The target is an exonuclease domain-containing protein from Periweissella. The binder, a 78-residue minibinder, meets it at a site made of a beta strand and neighbouring loops and helices.

Target sequence: MLDFVALDFEFGLHMNDRISIVEIGMQKVVGGKLVDNWQTLVNPESKLDGYASDNIHHIYASDVLFAPTFATIWPQIIAFVGDLPLVVHGVKNEQHAIITNCHFYDLPLQAFKYIDTLTLAKKLLPDLPKYNVNYLADYFKLPMTADHAALDDAQLTAQVLVAMQTKYGTDVISKIIK

Starting binder sequence: DDDDDEDEEERRRNRRERKEMYKKVKALGDELEKEGLTVLFMVQRVTDEKGRRLTRVKVFADGQLIEVLSAPISSSSQ

Backbone model:
């Protein structure tokens, strides 16, 4: 089975091409097992989006006041991921957020290898009515929580990729990723 | 109703507890910085064994975890 780190962000305000980050969750998987995780709220150093706070992630300015900035945690993210691929359900926003926050803080980019579980699901299961991570988790009969903190979603994404490998075989998954 | 009043009182208590926690976090961080230590906070949203949602602040000084503070996030006003 593939070894990997599943990642999810919660986002703050998108302004001046920067997608600010207010939470990160990462779940490491080795040999098909969830072995280690890493999470924190993030101080975006910008205003929050009131709609997103009220309706999406429920993170408010007082919650992130003492949280570390992206600049502070970037070395820790690099160390946690190591040489493993990053797994994201719909990579576009996470890739853009990493790039634009590295630019904002003048940090070196890392050449992460990405696996997009949204793209995989569409190729493996082309006739599903939905492809969000909750629908896929239900499809694979995976346990779900009602909470949508970044770590919960990263863990669910990790379990979806494990389930895909169990059902279709790791070799099939690896061929599609290429 | 009496149930609504109790829920609102719990929300007010939770907000007070969070405010007190952040005062302690700031005071501890300021004290450690005065001692010349590099302070890092990690702030997490967790669920305790009773199903309550909490904010948990881990305080690191020169890379060593020295304190953990928690307060209810709240809103389990149900």
């Amino acid at each position: 089975m593939l070894d990997f780190v599943a990642l999810d962000f919660e986002f703050g305000l998108h302004m001046n091409d920067r997608i600010s980050i207010v939470e990160i969750g990462m779940q490491k998987v080795v040999g098909g097992k969830l072995v280690d995780n890493w999470q924190t709220l993030v101080n975006p150093e910008s205003k929050l989006d009131g709609y997103a706070s009220d309706n999406i992630h429920h993170i408010y300015a007082s919650d992130v006041l003492f949280a570390p900035t992206f600049a502070t945690i970037w070395p820790q993210i690099i160390a946690f991921v190591g040489d493993l691929p990053l797994v994201v359900h719909g990579v576009k926003n996470e890739q853009h957020a990493i790039i634009t926050n590295c630019h904002f803080y003048d940090l070196p980019l890392q050449a992460f290898k990405y696996i997009d579980t949204l793209t995989l699901a569409k190729k493996l299961l082309p006739d599903l009515p939905k492809y969000n991570v909750n629908y896929l988790a239900d499809y694979f009969k995976l346990p779900m929580t009602a909470d949508h903190a970044a770590l919960d979603d990263a863990q669910l994404t990790a379990q979806v990729l494990v389930a895909m490998q169990t059902k279709y075989g790791t070799d099939v998954i690896s061929k599609i990723i290429k | 109703d009496d149930d609504d009043d109790e829920d609102e009182e719990e929300r007010r208590r939770n907000r007070r507890e969070r405010k007190e926690m952040y005062k302690k976090v700031k005071a501890l961080g300021d004290e450690l910085e005065k001692e010349g230590l590099t302070v890092l906070f990690m702030v997490q949203r967790v669920t305790d064994e009773k199903g309550r949602r909490l904010t948990r602040v881990k305080v690191f000084a020169d890379g060593q975890l020295i304190e953990v503070l928690s307060a209810p996030i709240s809103s389990s006003s149900q």

Every structure and outcome described here is computed, and none is measured. Each mutant is made from the running best, initially the starting binder, and compared with it.

What happens with Y22H, M42K and Q44R? Y22, in the binder's first helix, rests against target S62 and F66. In its first strand, M42 lies on target W38 and T40, and Q44 hydrogen-bonds to the backbone of target Q39.

The mutant ranks far lower and is dropped. The model cannot place it reliably, so contacts offer no explanation. Added positive charge on the strand may be unwelcome, but no edit can be blamed individually.

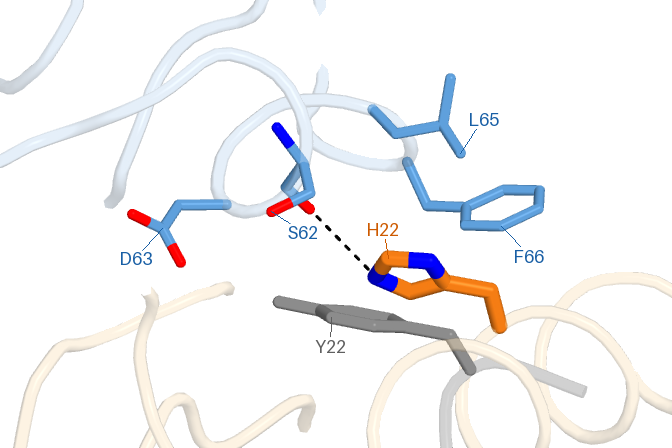
Binder edit Y22H near target S62, D63, L65 and F66, with the old side chain gray, the new one orange and target residues blue. Throughout, dashed lines are the polar contacts of just the one model drawn; only those that persist from model to model count as bonds in the text.

How do T55I and S75T fare? T55 is in the binder's second strand and S75 in a loop near its end, and neither touches the target consistently.

This pair ranks higher and becomes the running best. I55 grazes target L41 and D63, while T75 still has no lasting partner. Isoleucine may add a little hydrophobic cover beside that leucine, though its effect is not isolated.

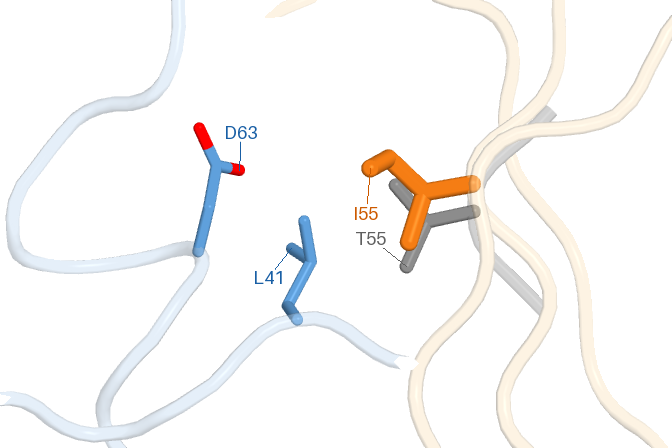
Binder edit T55I beside target L41 and D63.

What about V25L with Q44N? The binder's helical V25 leans on target F66, and Q44 lies against target Q39, bonding to its backbone.

The ranking hardly moves, so the running best stays. L25 and N44 keep those same contacts, suggesting that a slightly larger aliphatic group and a shorter amide both fit. Elsewhere, gains with target Y60 and S62 accompany losses with target D63 and D147.

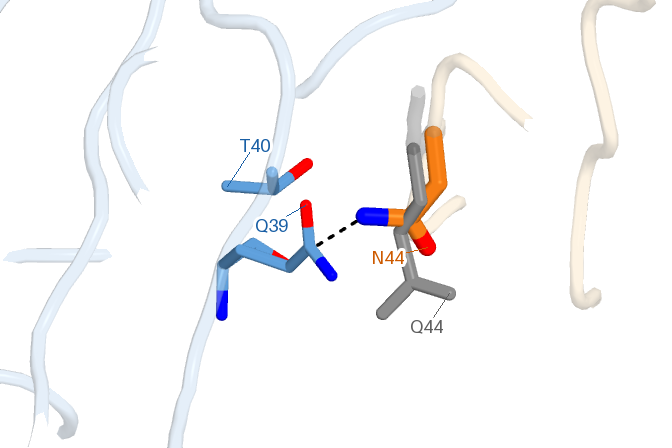
Binder edit Q44N with target Q39 and T40.

Where do L40M and R45I, both in the first strand, leave the binder? L40 skims target P68, T72 and Q76. R45 forms a salt bridge with target E23, hydrogen-bonds to the backbone of target H57, and lies against target L41, I59 and A149.

By the model, this mutant is far less likely to bind. The binder shifts, and M40 finds no stable partner. I45 touches target L41 and makes a backbone hydrogen bond to target Q39, but loses arginine's other contacts. Probably it lacks the reach and charge this spot needs.

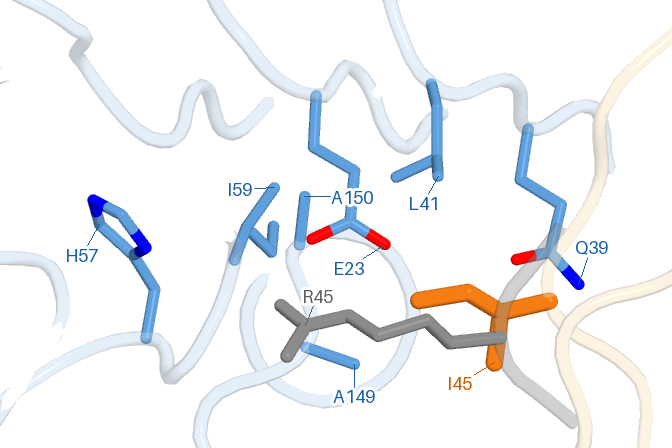
Binder edit R45I among target E23, Q39, L41, H57, I59 and A149.

What follows from R18A and Q44M? R18, in the binder's helix, pairs its charge with target D63, while Q44 bonds to the backbone of target Q39.

The result ranks far lower. A18 loses the salt bridge, M44 only brushes target Q39 and L41, and as the binder moves, its Y22 leaves target S62 and D63. Removing polar links from helix and strand together may unsettle the placement.

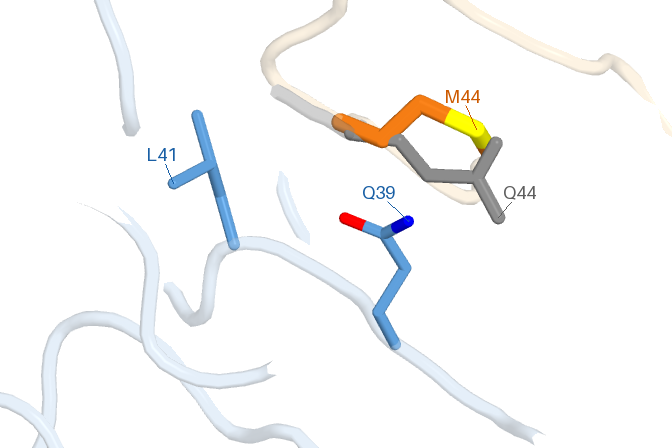
Binder edit Q44M next to target Q39 and L41.

How does the binder respond to the strand edits F41I, R45Q, T47S and R53A? F41 sits against target F66, and R45 bridges to target E23. T47 just reaches target D147, with which R53 forms a salt bridge.

Binding becomes far less likely, by the model, and no dependable arrangement emerges. Losing arginines that face acidic residues is a plausible cause, but there are no new contacts to check this against.

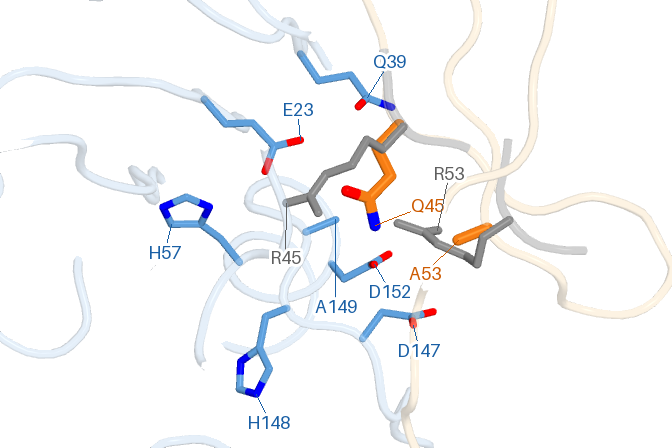
Binder edits R45Q and R53A, laid onto the earlier design's pose, near target E23, Q39, H57, D147 and A149.

What do V43A and R53L do? The binder's V43 hydrogen-bonds through its backbone to target T40 and L41, and nestles against target L41 and A67. R53 pairs with target D147.

They leave the design ranking far lower. A43 keeps the backbone bonds but no longer reaches target A67, and L53 has no lasting contact. Strand pairing alone seems insufficient, although the costs of thinner packing and a missing salt bridge cannot be separated.

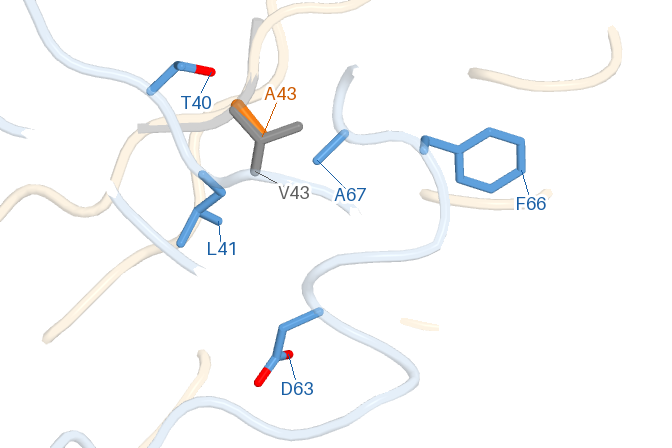
Binder edit V43A with target T40, L41, D63, F66 and A67.

What if Y22H comes with I73A and S76K? Binder Y22 touches target S62, D63 and F66, and hydrogen-bonds to that aspartate. The binder's loop residues I73 and S76 have no regular partners.

This mutant ranks higher, and all three edits are carried forward. H22 bonds to the backbone of target S62 and fits against target L65 and F66. K76 forms a salt bridge with target D54, A73 grazes target D63, and the unedited S74 engages target Y60, S62 and D63. The newly attached loop may explain the gain, which comes even as binder Q44 loses its hydrogen bond. Since histidine is tolerated here, suspicion in the first mutant falls more on M42K and Q44R.

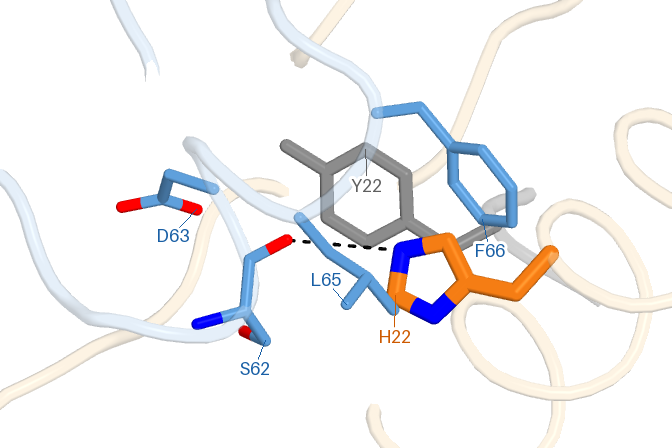
Binder edit Y22H amid target S62, D63, L65 and F66.

How do V25A, M42D and V43T compare with the new running best? All three old binder residues are hydrophobic: V25 meets target F66, M42 covers target W38 and T40, and V43 lies on target L41 and A67.

The combination ranks far lower. A25 loses target F66, D42 and T43 both bond to the backbone of target Q39, and the binder slides so that its K26 and F41 also leave that phenylalanine. New hydrogen bonds apparently do not repay the lost hydrophobic packing.

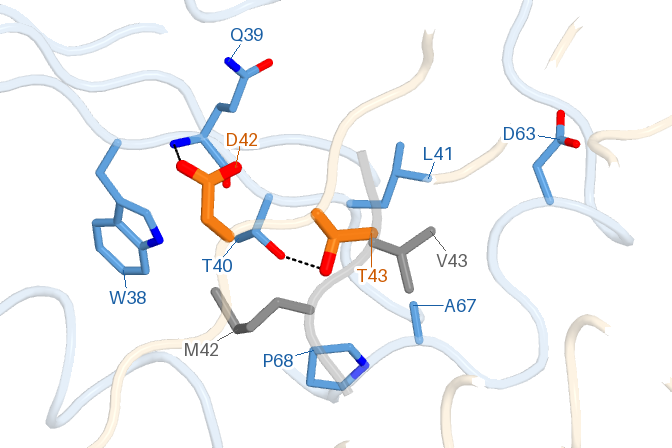
Binder edits V43T and M42D along target W38, Q39, T40 and L41.

What comes of H22M, R53N and A73F? Binder H22 contacts target S62, L65 and F66, R53 bridges to target D147, and A73 lightly touches target D63.

The model makes this mutant less likely to bind. M22 settles on target D63 and F66, N53 scarcely reaches target D147, and F73 finds target H58 and I59. The binder is displaced, taking its M42 off target W38 and T40, so the fresh contacts may come at the strand's expense.

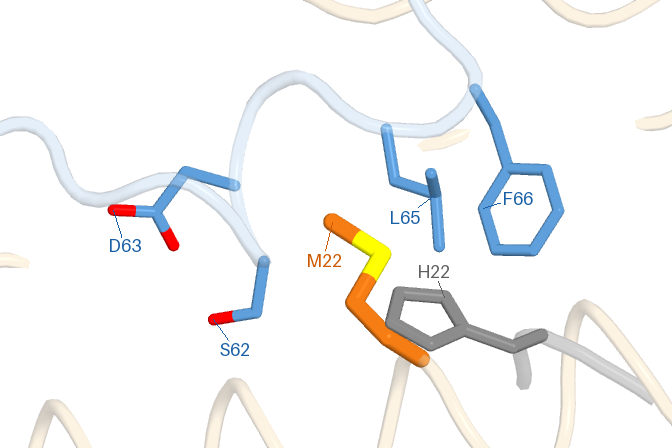
Binder edit H22M with target S62, D63, L65 and F66.

And K23R, V25L, T47R and S74A? Neither K23 in the binder's helix nor T47 in its first strand holds a target contact. V25 touches target F66, and S74 rests on target Y60 while bonding to target S62 and D63.

This design is more likely to bind, by the model, and takes over as the running best. R47 forms a salt bridge with target D147, L25 stays on target F66, and R23 remains unengaged. A74 gives up the hydroxyl's bonds but retains the contact with target Y60 and the backbone bond to target D63. The new charge pair is the likeliest contributor, though it is not tested alone.

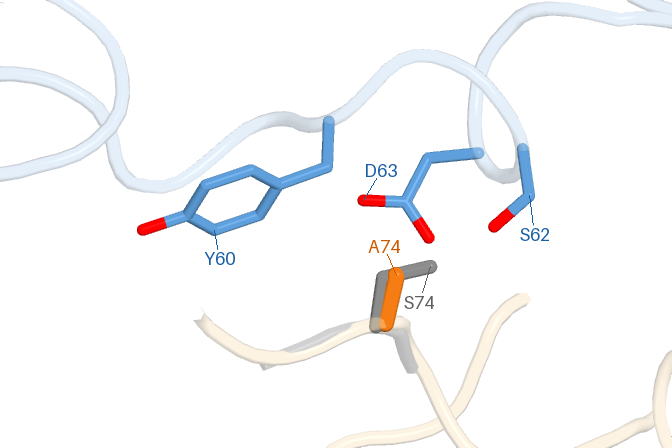
Binder edit S74A beside target Y60, S62 and D63.

What is the effect of L28I and I66V? These binder positions, in the first helix and third strand, make no sustained contact with the target.

The mutant ranks about level, and neither edit is kept. Both new residues also stay off the interface, and such conservative swaps probably leave the fold much as it is.

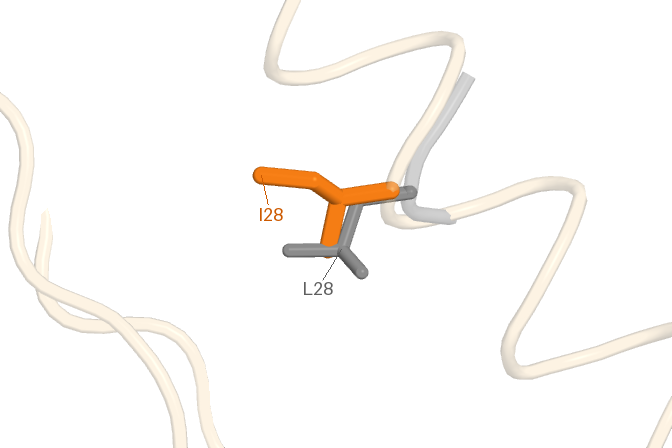
Binder edit L28I, with no target residue near enough to draw.

How do R16E, L40T and M42E turn out? The binder's helical R16 has no settled target partner, L40 now rests on target P68, and M42 lies over target W38 and T40.

Together they rank lower. E16 and T40 make no lasting contact, and E42 trades methionine's packing for a hydrogen bond to target W38. The proline and tryptophan rings likely prefer nonpolar neighbours.

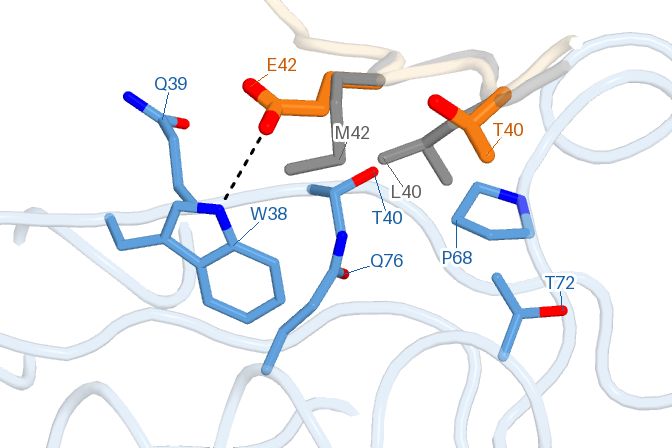
Binder edits M42E and L40T near target W38, T40 and P68.

What should we expect from V43Q, R53N and A74R? Binder V43 tucks against target L41 and A67, R53 now only brushes target H58, and A74 contacts target Y60 and D63.

By the model, the mutant is far less likely to bind. Its position is too uncertain to read contacts from, but larger polar side chains at binder positions 43 and 74 may crowd closely fitting surfaces.

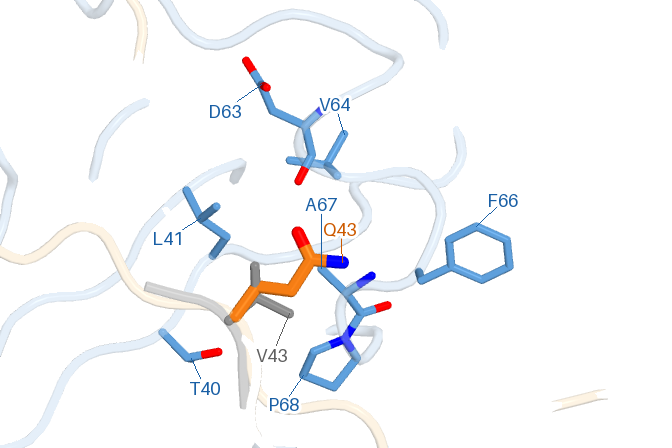
Binder edit V43Q among target T40, L41, F66 and A67.

Where do L40E, M42L and R45S lead? Along the binder's first strand, L40 touches target P68, M42 touches target W38 and T40, and R45 reaches target E23, L41, H57, I59 and A149.

The design ranks lower. E40 loses the proline, while L42 and S45 make only glancing contacts, without the salt bridge to target E23. Binder R53 gains a bond to the backbone of target H58, seemingly too little to offset a loosened strand.

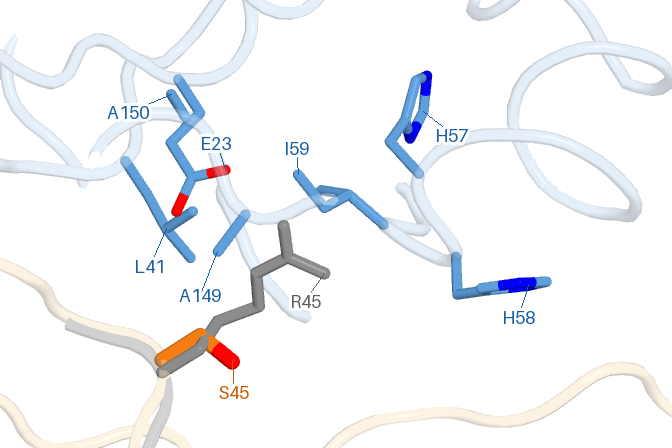
Binder edit R45S with target E23, L41, H57, H58, I59 and A149.

What happens with L25F, F41R, V43A and Q44N? Binder L25 and F41 both press on target F66, V43 pairs with the target strand, and Q44 lies against target Q39.

This mutant ranks far below the running best. F25 still meets target F66, A43 keeps valine's partners, and N44 bonds to the backbone of target Q39. However, R41 merely skims target F66, A67 and P68, and binder H22 lets go of target S62 and L65. Disturbed packing around the target's phenylalanine is a reasonable guess at the cause.

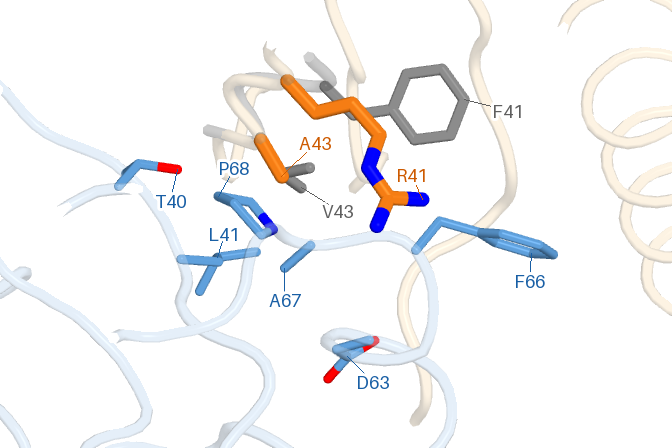
Binder edits V43A and F41R near target T40, L41, F66, A67 and P68.

The best design overall carries Y22H, K23R, V25L, T47R, T55I, I73A, S74A, S75T and S76K. It ranks far higher than the start, and its interface is predicted with confidence.

Final binder sequence: DDDDDEDEEERRRNRRERKEMHRKLKALGDELEKEGLTVLFMVQRVRDEKGRRLIRVKVFADGQLIEVLSAPAATKSQ

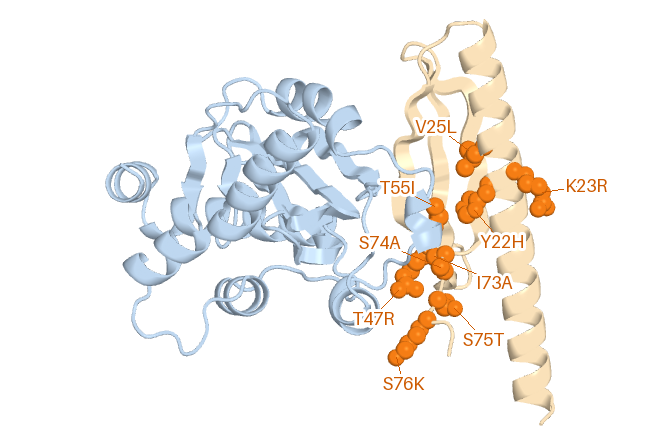
The whole final complex, with the target pale blue, the binder pale orange and side chains that differ from the start as orange spheres.

The predictions favor a binder strand that pairs with the target around its L41 and adds nonpolar side chains: binder L40 on target P68, M42 on target W38 and T40, and V43 on target L41 and A67. They favor surrounding target F66 with the binder's aromatic F41, valine or leucine at position 25, K26, and a polar ring such as H22.

Around this core, the favored design offers long, positive side chains to acidic residues: R45 to target E23, R47 to target D147 and K76 to target D54. A small residue at binder position 74 sits close to target Y60 and D63.

Because every mutant combines edits, lessons about single positions remain inferences. Still, the predictions argue against charged or polar replacements at binder positions 40 to 43, shrinking positions 25 or 43 to alanine, and giving up the arginine at position 45.